Varying a Minibinder Against CheW

The starting design is a 70-residue minibinder that lays its second and third helices against the purine-binding chemotaxis protein CheW from Gluconobacter.

Target sequence: MEKYLIFTSYDQEYAIDIGVVREIRNWTQSTIIPSSPAYVEGIINIRGTVIPLVDFCKKINLDREEAEKKAMIIVENENKTISFSVKNVLDIIDYNKYDIKSLPEVSQCDIYNFVDGIISFDERVIFRLNISFLIRDCLN

Starting binder: GFLERLQDLLRRNPRARRLFKKLARQFAKALKGVSYDVDDGVTINVPEDDPKAQGGLLFILIIIEIVASQ

A model of the two together, with the target as the first chain:
């Protein structure tokens, strides 16, 4: 059993490996960076370290600005740190990674470039993210 | 093609129809040119020259097939 942090964008649930999560905070306004990608809200200062704040909804190509942002998730992988603004953080679940359903590669659709698996139970359908790829793509 | 598969699946499976409605709402902007009614028979109309809408519906089909195979 592995542990996954569950959060939402609009009505859809997403999962990330808890091992990359460093901190969860209430959403706060960030400092805008001129000439940044549209999905970057700005920068924030976390204990003296300046990191980008990424609008999760804009980044995953939902083509919608999140209507209400209540949380920020600070994540770190391979010495790269970013924060994602999201609607809400729900819970942490235990789930067997071998029960996660893999998605086939579909080159015609950008909606799920960052989704690599489906977790389904108790009428919940949760999109697992390839968080390493997502972090790298945000900093590209 | 995949639209016939999607429509056939939605006609047979109420859980698939509920999941379709949820996902179509989640990805409404990608599906902007799509008209659908899945409550009184299954009708999905897709513009021929809208690859974003077609890709979105294919993604939804894949999710529904994965969930329905449980």
């Amino acid at each position: 059993m592995e542990k996954y942090l569950i959060f939402t964008s609009y009505d859809q649930e997403y999962a990330i490996d808890i091992g990359v999560v460093r901190e969860i905070r209430n959403w706060t306004q960030s400092t805008i960076i001129p000439s940044s990608p549209a999905y970057v809200e700005g920068i924030i200062n976390i204990r003296g370290t300046v990191i980008p704040l990424v609008d999760f909804c804009k980044k995953i190509n939902l083509d919608r600005e999140e209507a209400e942002k209540k949380a920020m998730i600070i994540v770190e992988n391979e010495n790269k740190t970013i924060s994602f603004s999201v609607k809400n953080v729900l819970d942490i679940i235990d789930y067997n990674k071998y029960d996660i359903k893999s998605l086939p590669e579909v080159s015609q659709c950008d909606i799920y470039n960052f989704v690599d698996g489906i977790i389904s139970f108790d009428e919940r359908v949760i999109f697992r993210l390839n968080i390493s790829f997502l972090i790298r793509d945000c900093l590209n | 093609g995949f639209l016939e598969r999607l429509q056939d699946l939605l006609r047979r499976n109420p859980r698939a129809r509920r999941l379709f409605k949820k996902l179509a709402r989640q990805f409404a902007k990608a599906l902007k040119g799509v008209s659908y009614d899945v409550d009184d028979g299954v009708t999905i109309n897709v513009p021929e020259d809208d690859p974003k809408a077609q890709g979105g519906l294919l993604f939804i089909l894949i999710i529904i097939e994965i969930v329905a195979s449980q």

Helix 2 makes mostly polar contacts, including a salt bridge from Arg15 to target Glu123. Helix 3 presents a nonpolar stripe, Phe59, Ile62, Ile63, Ile66 and Val67, to a target surface that includes Tyr112, Ile118, Val125 and Phe127. All structures and binding effects here are computed predictions, and experiments might show otherwise.

Round 1 tries Lys22→Val in helix 2, where the lysine hydrogen-bonds to target Gln12. The variant ranks lower than the start and cannot be placed reliably on CheW. Valine is short and has no polar tip, so losing that bond is a plausible cause.

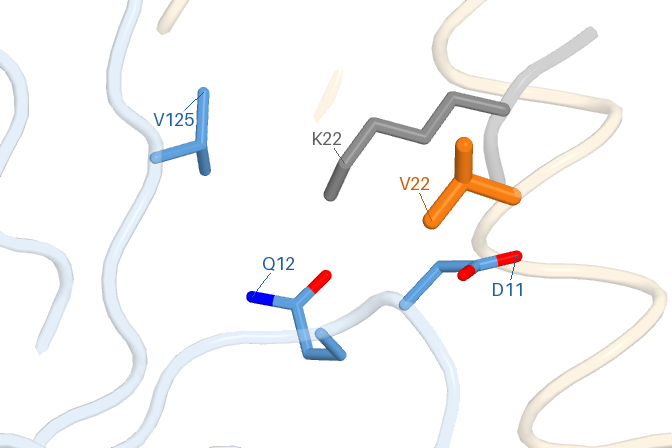
Lys22→Val near target Asp11, Gln12 and Val125, with the old side chain gray, the new one orange and target residues blue. In every panel, a dashed line is a polar contact in that particular model; only those that persist from model to model count as bonds in the text.

Round 2 makes the swap Phe59→Pro, replacing a ring that rests on target Ile111, Tyr112 and Phe127. Predicted binding is reduced, and no dependable binding arrangement emerges. Proline probably both disturbs helix 3 and leaves the nonpolar patch uncovered.

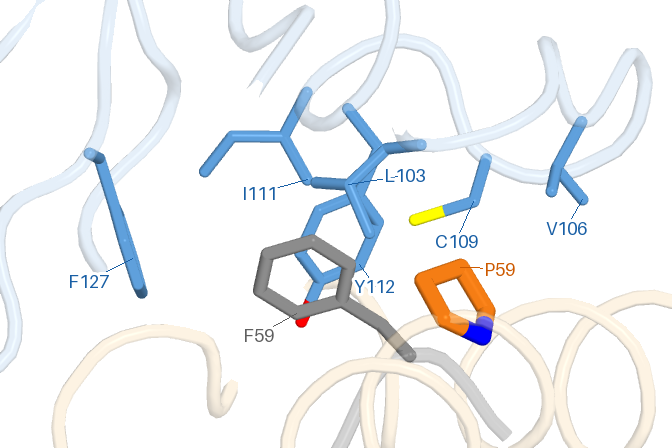
Phe59→Pro beside target Ile111, Tyr112 and Phe127.

In round 3, Lys29→Asn changes a residue that lies against target Asp63 and hydrogen-bonds to its backbone. The swap ranks higher, making this variant the incumbent, the best design so far and the basis for the next round. Asn29 bonds to the backbone of target Leu62 and touches target Arg64, suggesting that a short amide suits this loop.

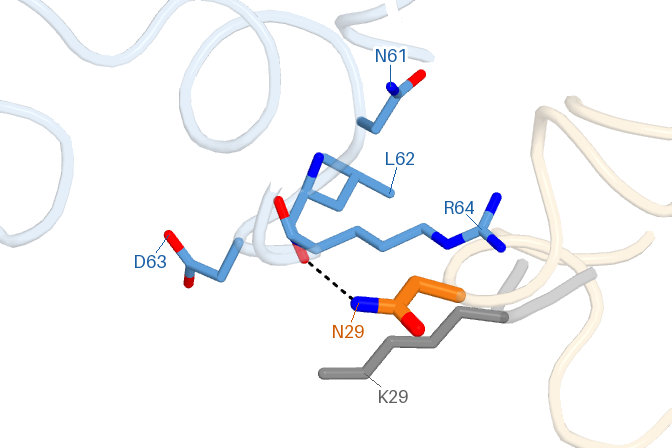
Lys29→Asn beside target Leu62, Asp63 and Arg64.

Round 4 tests Ile63→Met, where the isoleucine meets Ile118 and Phe127 on the target's strands. The swap is predicted to be severely damaging. The binder's placement becomes uncertain, but the longer, more flexible methionine may fit poorly in a confined space.

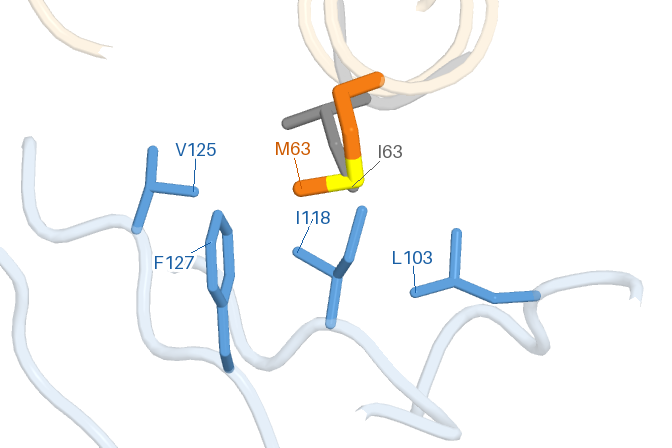
Ile63→Met near target Ile118, Val125 and Phe127.

Round 5 combines Leu23→Phe + Gln26→Leu. Leu23 only grazes target Gln12 and Phe127, while Gln26 hydrogen-bonds to target Tyr14 and the backbone of target Ser9, Asp11 and Gln12. Predicted binding is improved, and both swaps are kept. Phe23 now sits on target Val125 and Phe127, and Leu26 on target Tyr10, Gln12 and Tyr112. Added nonpolar contact may outweigh the lost bonds and some lost packing elsewhere, though neither swap can be credited alone.

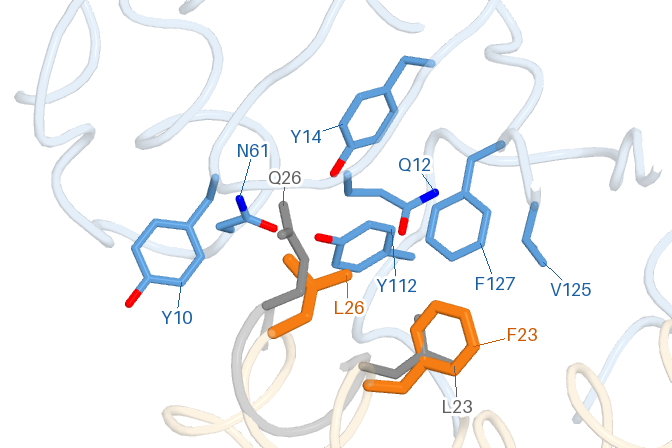
Leu23→Phe + Gln26→Leu among target Tyr10, Gln12, Tyr112, Val125 and Phe127.

Round 6 applies Ile62→Leu to a binder residue resting on target Pro104. Predicted binding is essentially unchanged, so the incumbent stays. The leucine merely brushes target Val106, and binder Gln70 loses its hydrogen bond to target Ser120, so neither original contact seems essential.

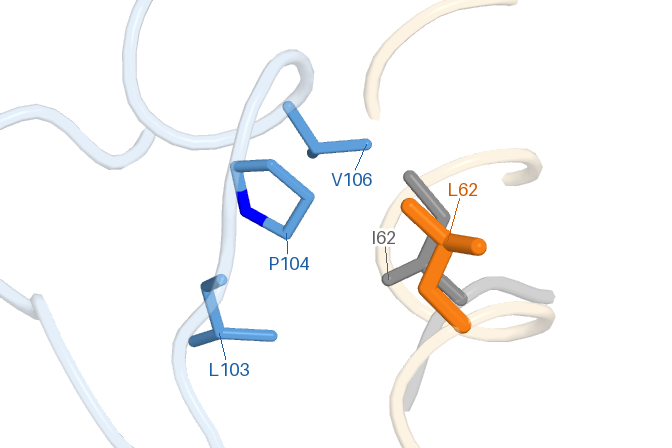
Ile62→Leu near target Leu103, Pro104 and Val106.

Round 7 tries Phe59→Asp, with the ring now contacting target Leu103, Cys109 and Tyr112. The variant ranks lower. Aspartate hydrogen-bonds to target Ser107 and the backbone of target Gln108 and Cys109, while binder Leu26 and Phe27 lose touch with target Tyr112. The new bonds probably cannot repay the cost of putting a charge in nonpolar surroundings.

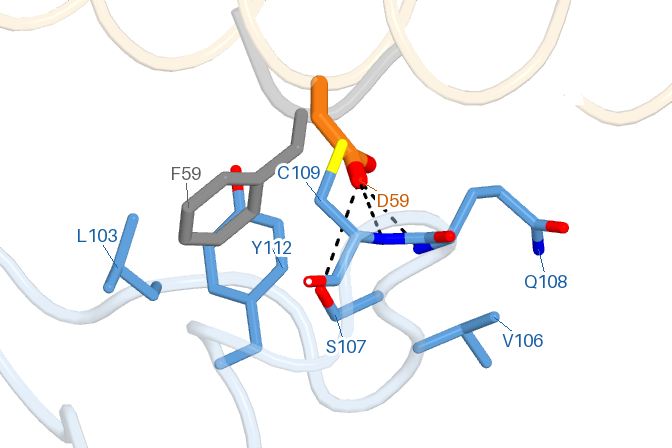
Phe59→Asp beside target Ser107, Gln108, Cys109 and Tyr112.

Round 8 replaces the same ring through Phe59→Leu. This swap is predicted to be tolerated, without displacing the incumbent. Leucine still reaches target Leu103 and Tyr112, and nearby binder residues gain some contacts and lose others. The position appears to need hydrophobic bulk more than aromaticity.

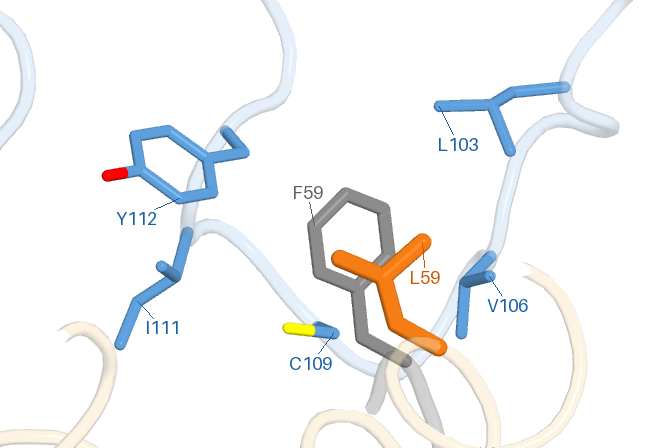
Phe59→Leu beside target Leu103, Cys109 and Tyr112.

Round 9 pairs Phe27→Gln + Leu58→Tyr. Phe27 lies against target Tyr112 and Phe127, and Leu58 against target Val106. Together the swaps reduce predicted binding. Gln27 retains only target Tyr112, Tyr58 hardly reaches target Val106, and binder Ala30 parts from target Ile111. A polar amide may suit the aromatic patch poorly, but the two effects are not separated.

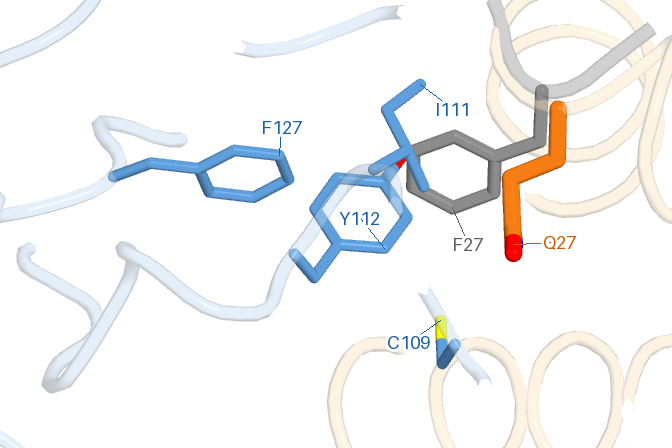
Phe27→Gln near target Ile111, Tyr112 and Phe127.

Round 10 tests Ile63→Trp, where the incumbent's isoleucine touches target Phe127. The variant ranks far lower, with no trustworthy placement on CheW. Taken with the methionine result, this suggests little room for a longer or larger side chain.

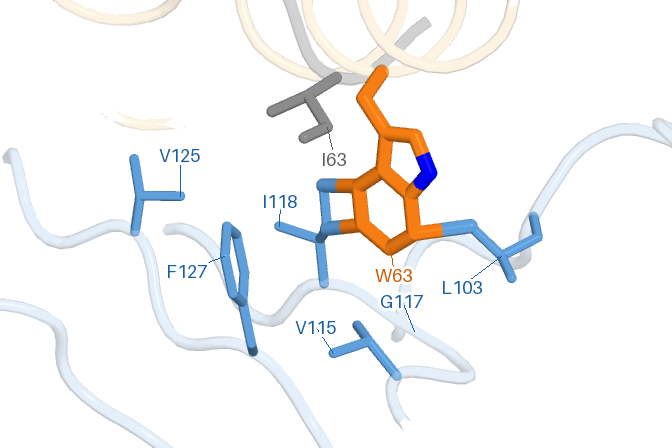
Ile63→Trp among target Leu103, Val115, Ile118 and Phe127.

Round 11 alters the same contact with Ile63→Val. The swap is predicted to be advantageous and joins the incumbent. Val63 meets both target Ile118 and Phe127, and binder Phe59 regains target Phe127, although Phe23 loses target Val125. Removing one carbon while keeping the branched shape may let helix 3 settle more snugly.

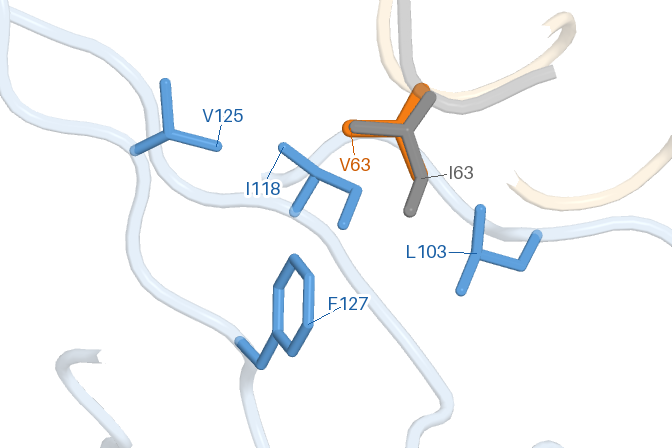
Ile63→Val near target Leu103, Ile118 and Phe127.

Round 12 introduces Gly56→Ile + Leu58→Tyr in helix 3. Gly56 skims target Cys109, and Leu58 now has no consistent partner. The pair ranks higher and is carried forward. Ile56 nestles against target Cys109 and Ile111, while Tyr58 covers target Val106 and Tyr112, plausibly widening the buried surface. Tyr58 also appeared in the lower-ranking pair of round 9, so its own contribution is unresolved.

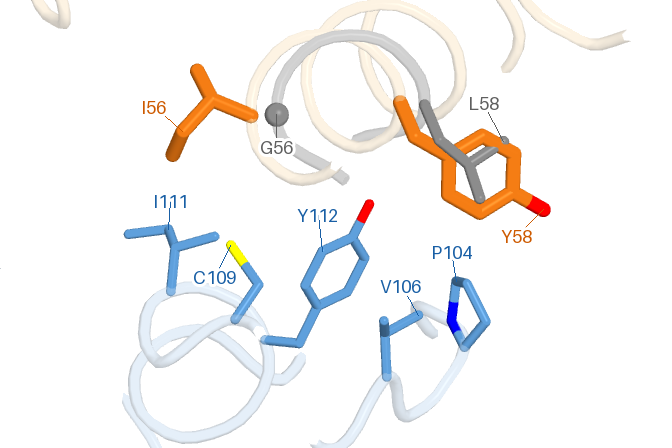
Gly56→Ile + Leu58→Tyr beside target Val106, Cys109, Ile111 and Tyr112.

Round 13 combines Ala28→Pro + Ile56→Val. Ala28 lightly touches target Arg64, and Ile56 rests on target Cys109 and Ile111. Predicted binding is sharply reduced. Pro28 presses against target Arg64, while Val56 keeps only faint contact with target Cys109. Proline, lacking a backbone NH, may distort helix 2, and the shorter valine may add to the loss.

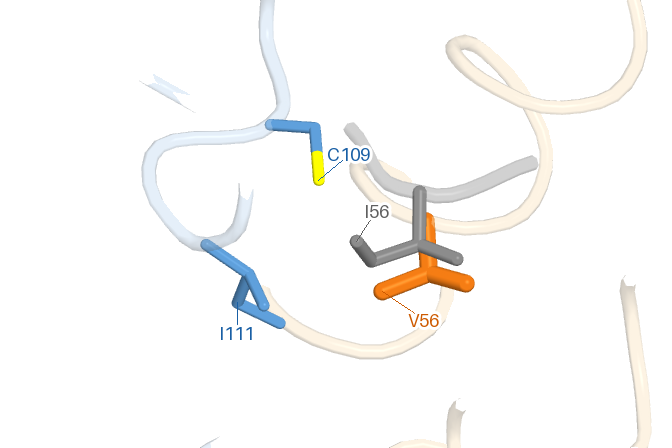
Ile56→Val beside target Cys109 and Ile111.

Round 14 restores two starting residues with Leu26→Gln + Tyr58→Leu. Leu26 contacts target Tyr10 and Gln12, and Tyr58 contacts target Val106 and Tyr112. The variant ranks about level with the incumbent, which stays. Gln26 recovers its side-chain hydrogen bonds, Leu58 scarcely meets target Tyr112, and binder Ile62 gains contact with that ring. The changes may offset each other, or each may matter little.

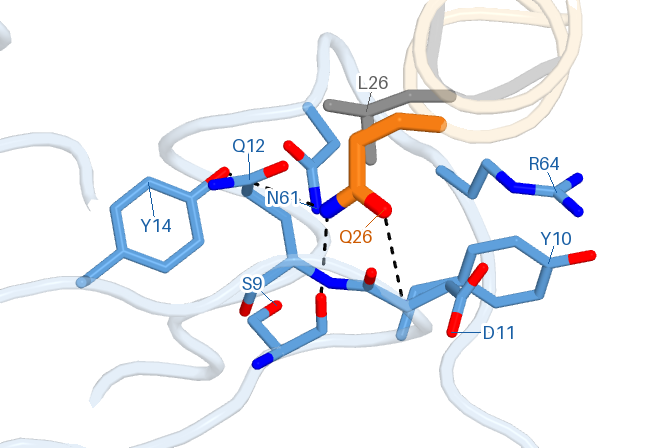
Leu26→Gln among target Ser9, Tyr10, Asp11, Gln12 and Tyr14.

Round 15 tries Arg25→Leu, at a residue whose backbone hydrogen-bonds to target Arg64. Predicted binding is about unchanged, and the swap is not kept. Leu25 makes the same bond, as might be expected of a contact that needs no particular side chain.

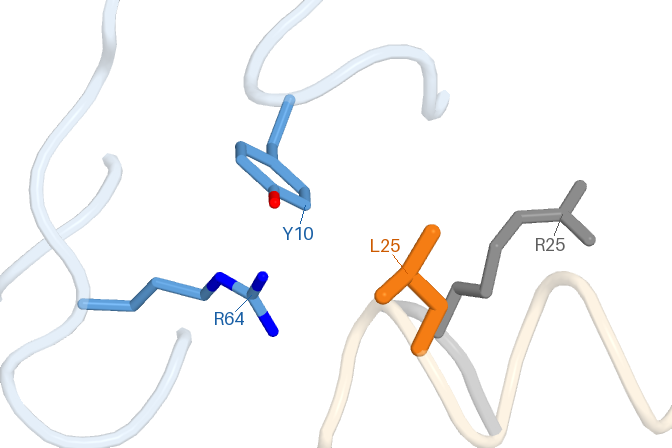
Arg25→Leu near target Tyr10 and Arg64.

Round 16 pairs Lys52→Arg + Val63→Ala. Lys52 has no stable target contact in the incumbent, whereas Val63 sits on target Ile118 and Phe127. The combination is predicted to be damaging. Arg52 just reaches target Asn61, and Ala63 only grazes target Ile118. Alanine is probably too small for this space, though a cost from arginine cannot be excluded.

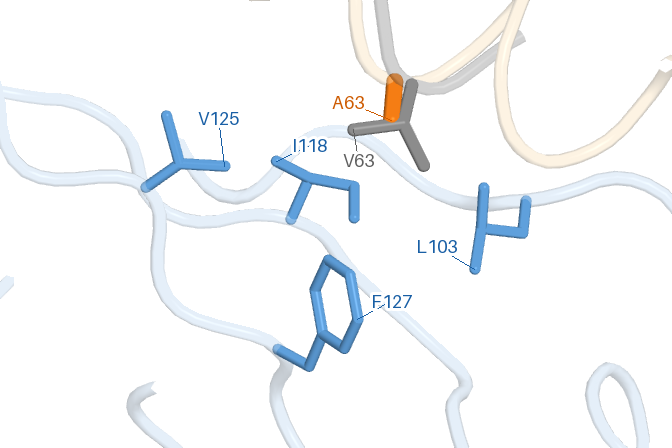
Val63→Ala near target Ile118, Val125 and Phe127.

Round 17 tests Gly41→Asp + Gly55→Gln. Gly41 lies in a loop without a lasting target contact, while the backbone of Gly55 hydrogen-bonds to target Tyr112. This variant ranks lower. Asp41 likewise finds no partner, and Gln55 loses the bond and leans on target Cys109, which binder Ile56 no longer contacts. Crowding at position 55 is a plausible cause, although the loop swap may contribute.

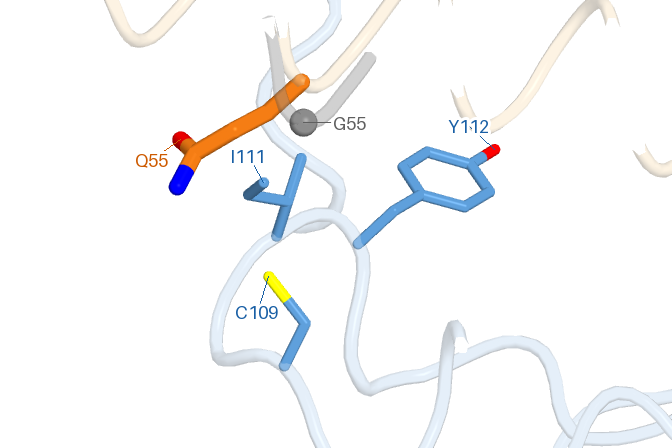
Gly55→Gln beside target Cys109, Ile111 and Tyr112.

The best design overall is the incumbent from round 12, carrying Leu23→Phe + Gln26→Leu + Lys29→Asn + Gly56→Ile + Leu58→Tyr + Ile63→Val. It ranks far higher than the start, and its interface is predicted with confidence.

Final binder: GFLERLQDLLRRNPRARRLFKKFARLFANALKGVSYDVDDGVTINVPEDDPKAQGILYFILIVIEIVASQ

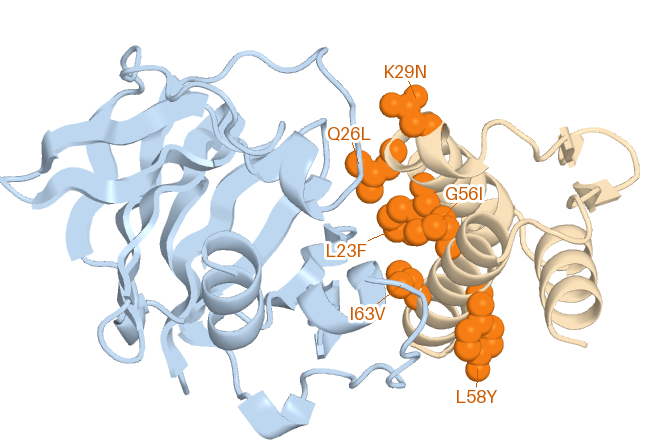
The final complex, with CheW pale blue, the binder pale orange and side chains that differ from the start as orange spheres.

Against CheW, the predictions favor a broad nonpolar face on binder helix 3. Position 59 takes phenylalanine or leucine against target Leu103 and Tyr112. Position 63, facing target Ile118 and Phe127, is sensitive to size and does best with valine. Ile56 and Tyr58 are favored as a pair, with glycine retained at 55, while Ile62, Ile66 and Val67 continue the face.

On helix 2, the predictions favor nonpolar packing from Phe23, Leu26 and Phe27, although glutamine at 26 is tolerated alongside Leu58. Polar contacts border this patch: Arg15 with target Glu123, Lys22 with target Gln12, and Asn29 with the backbone of target Leu62 and Asp63. The predictions disfavor valine at 22, proline or aspartate at 59, and especially methionine or tryptophan at 63. Paired swaps also argue, less conclusively, against proline at 28, glutamine at 27 or 55, and trimming Ile56 or Val63.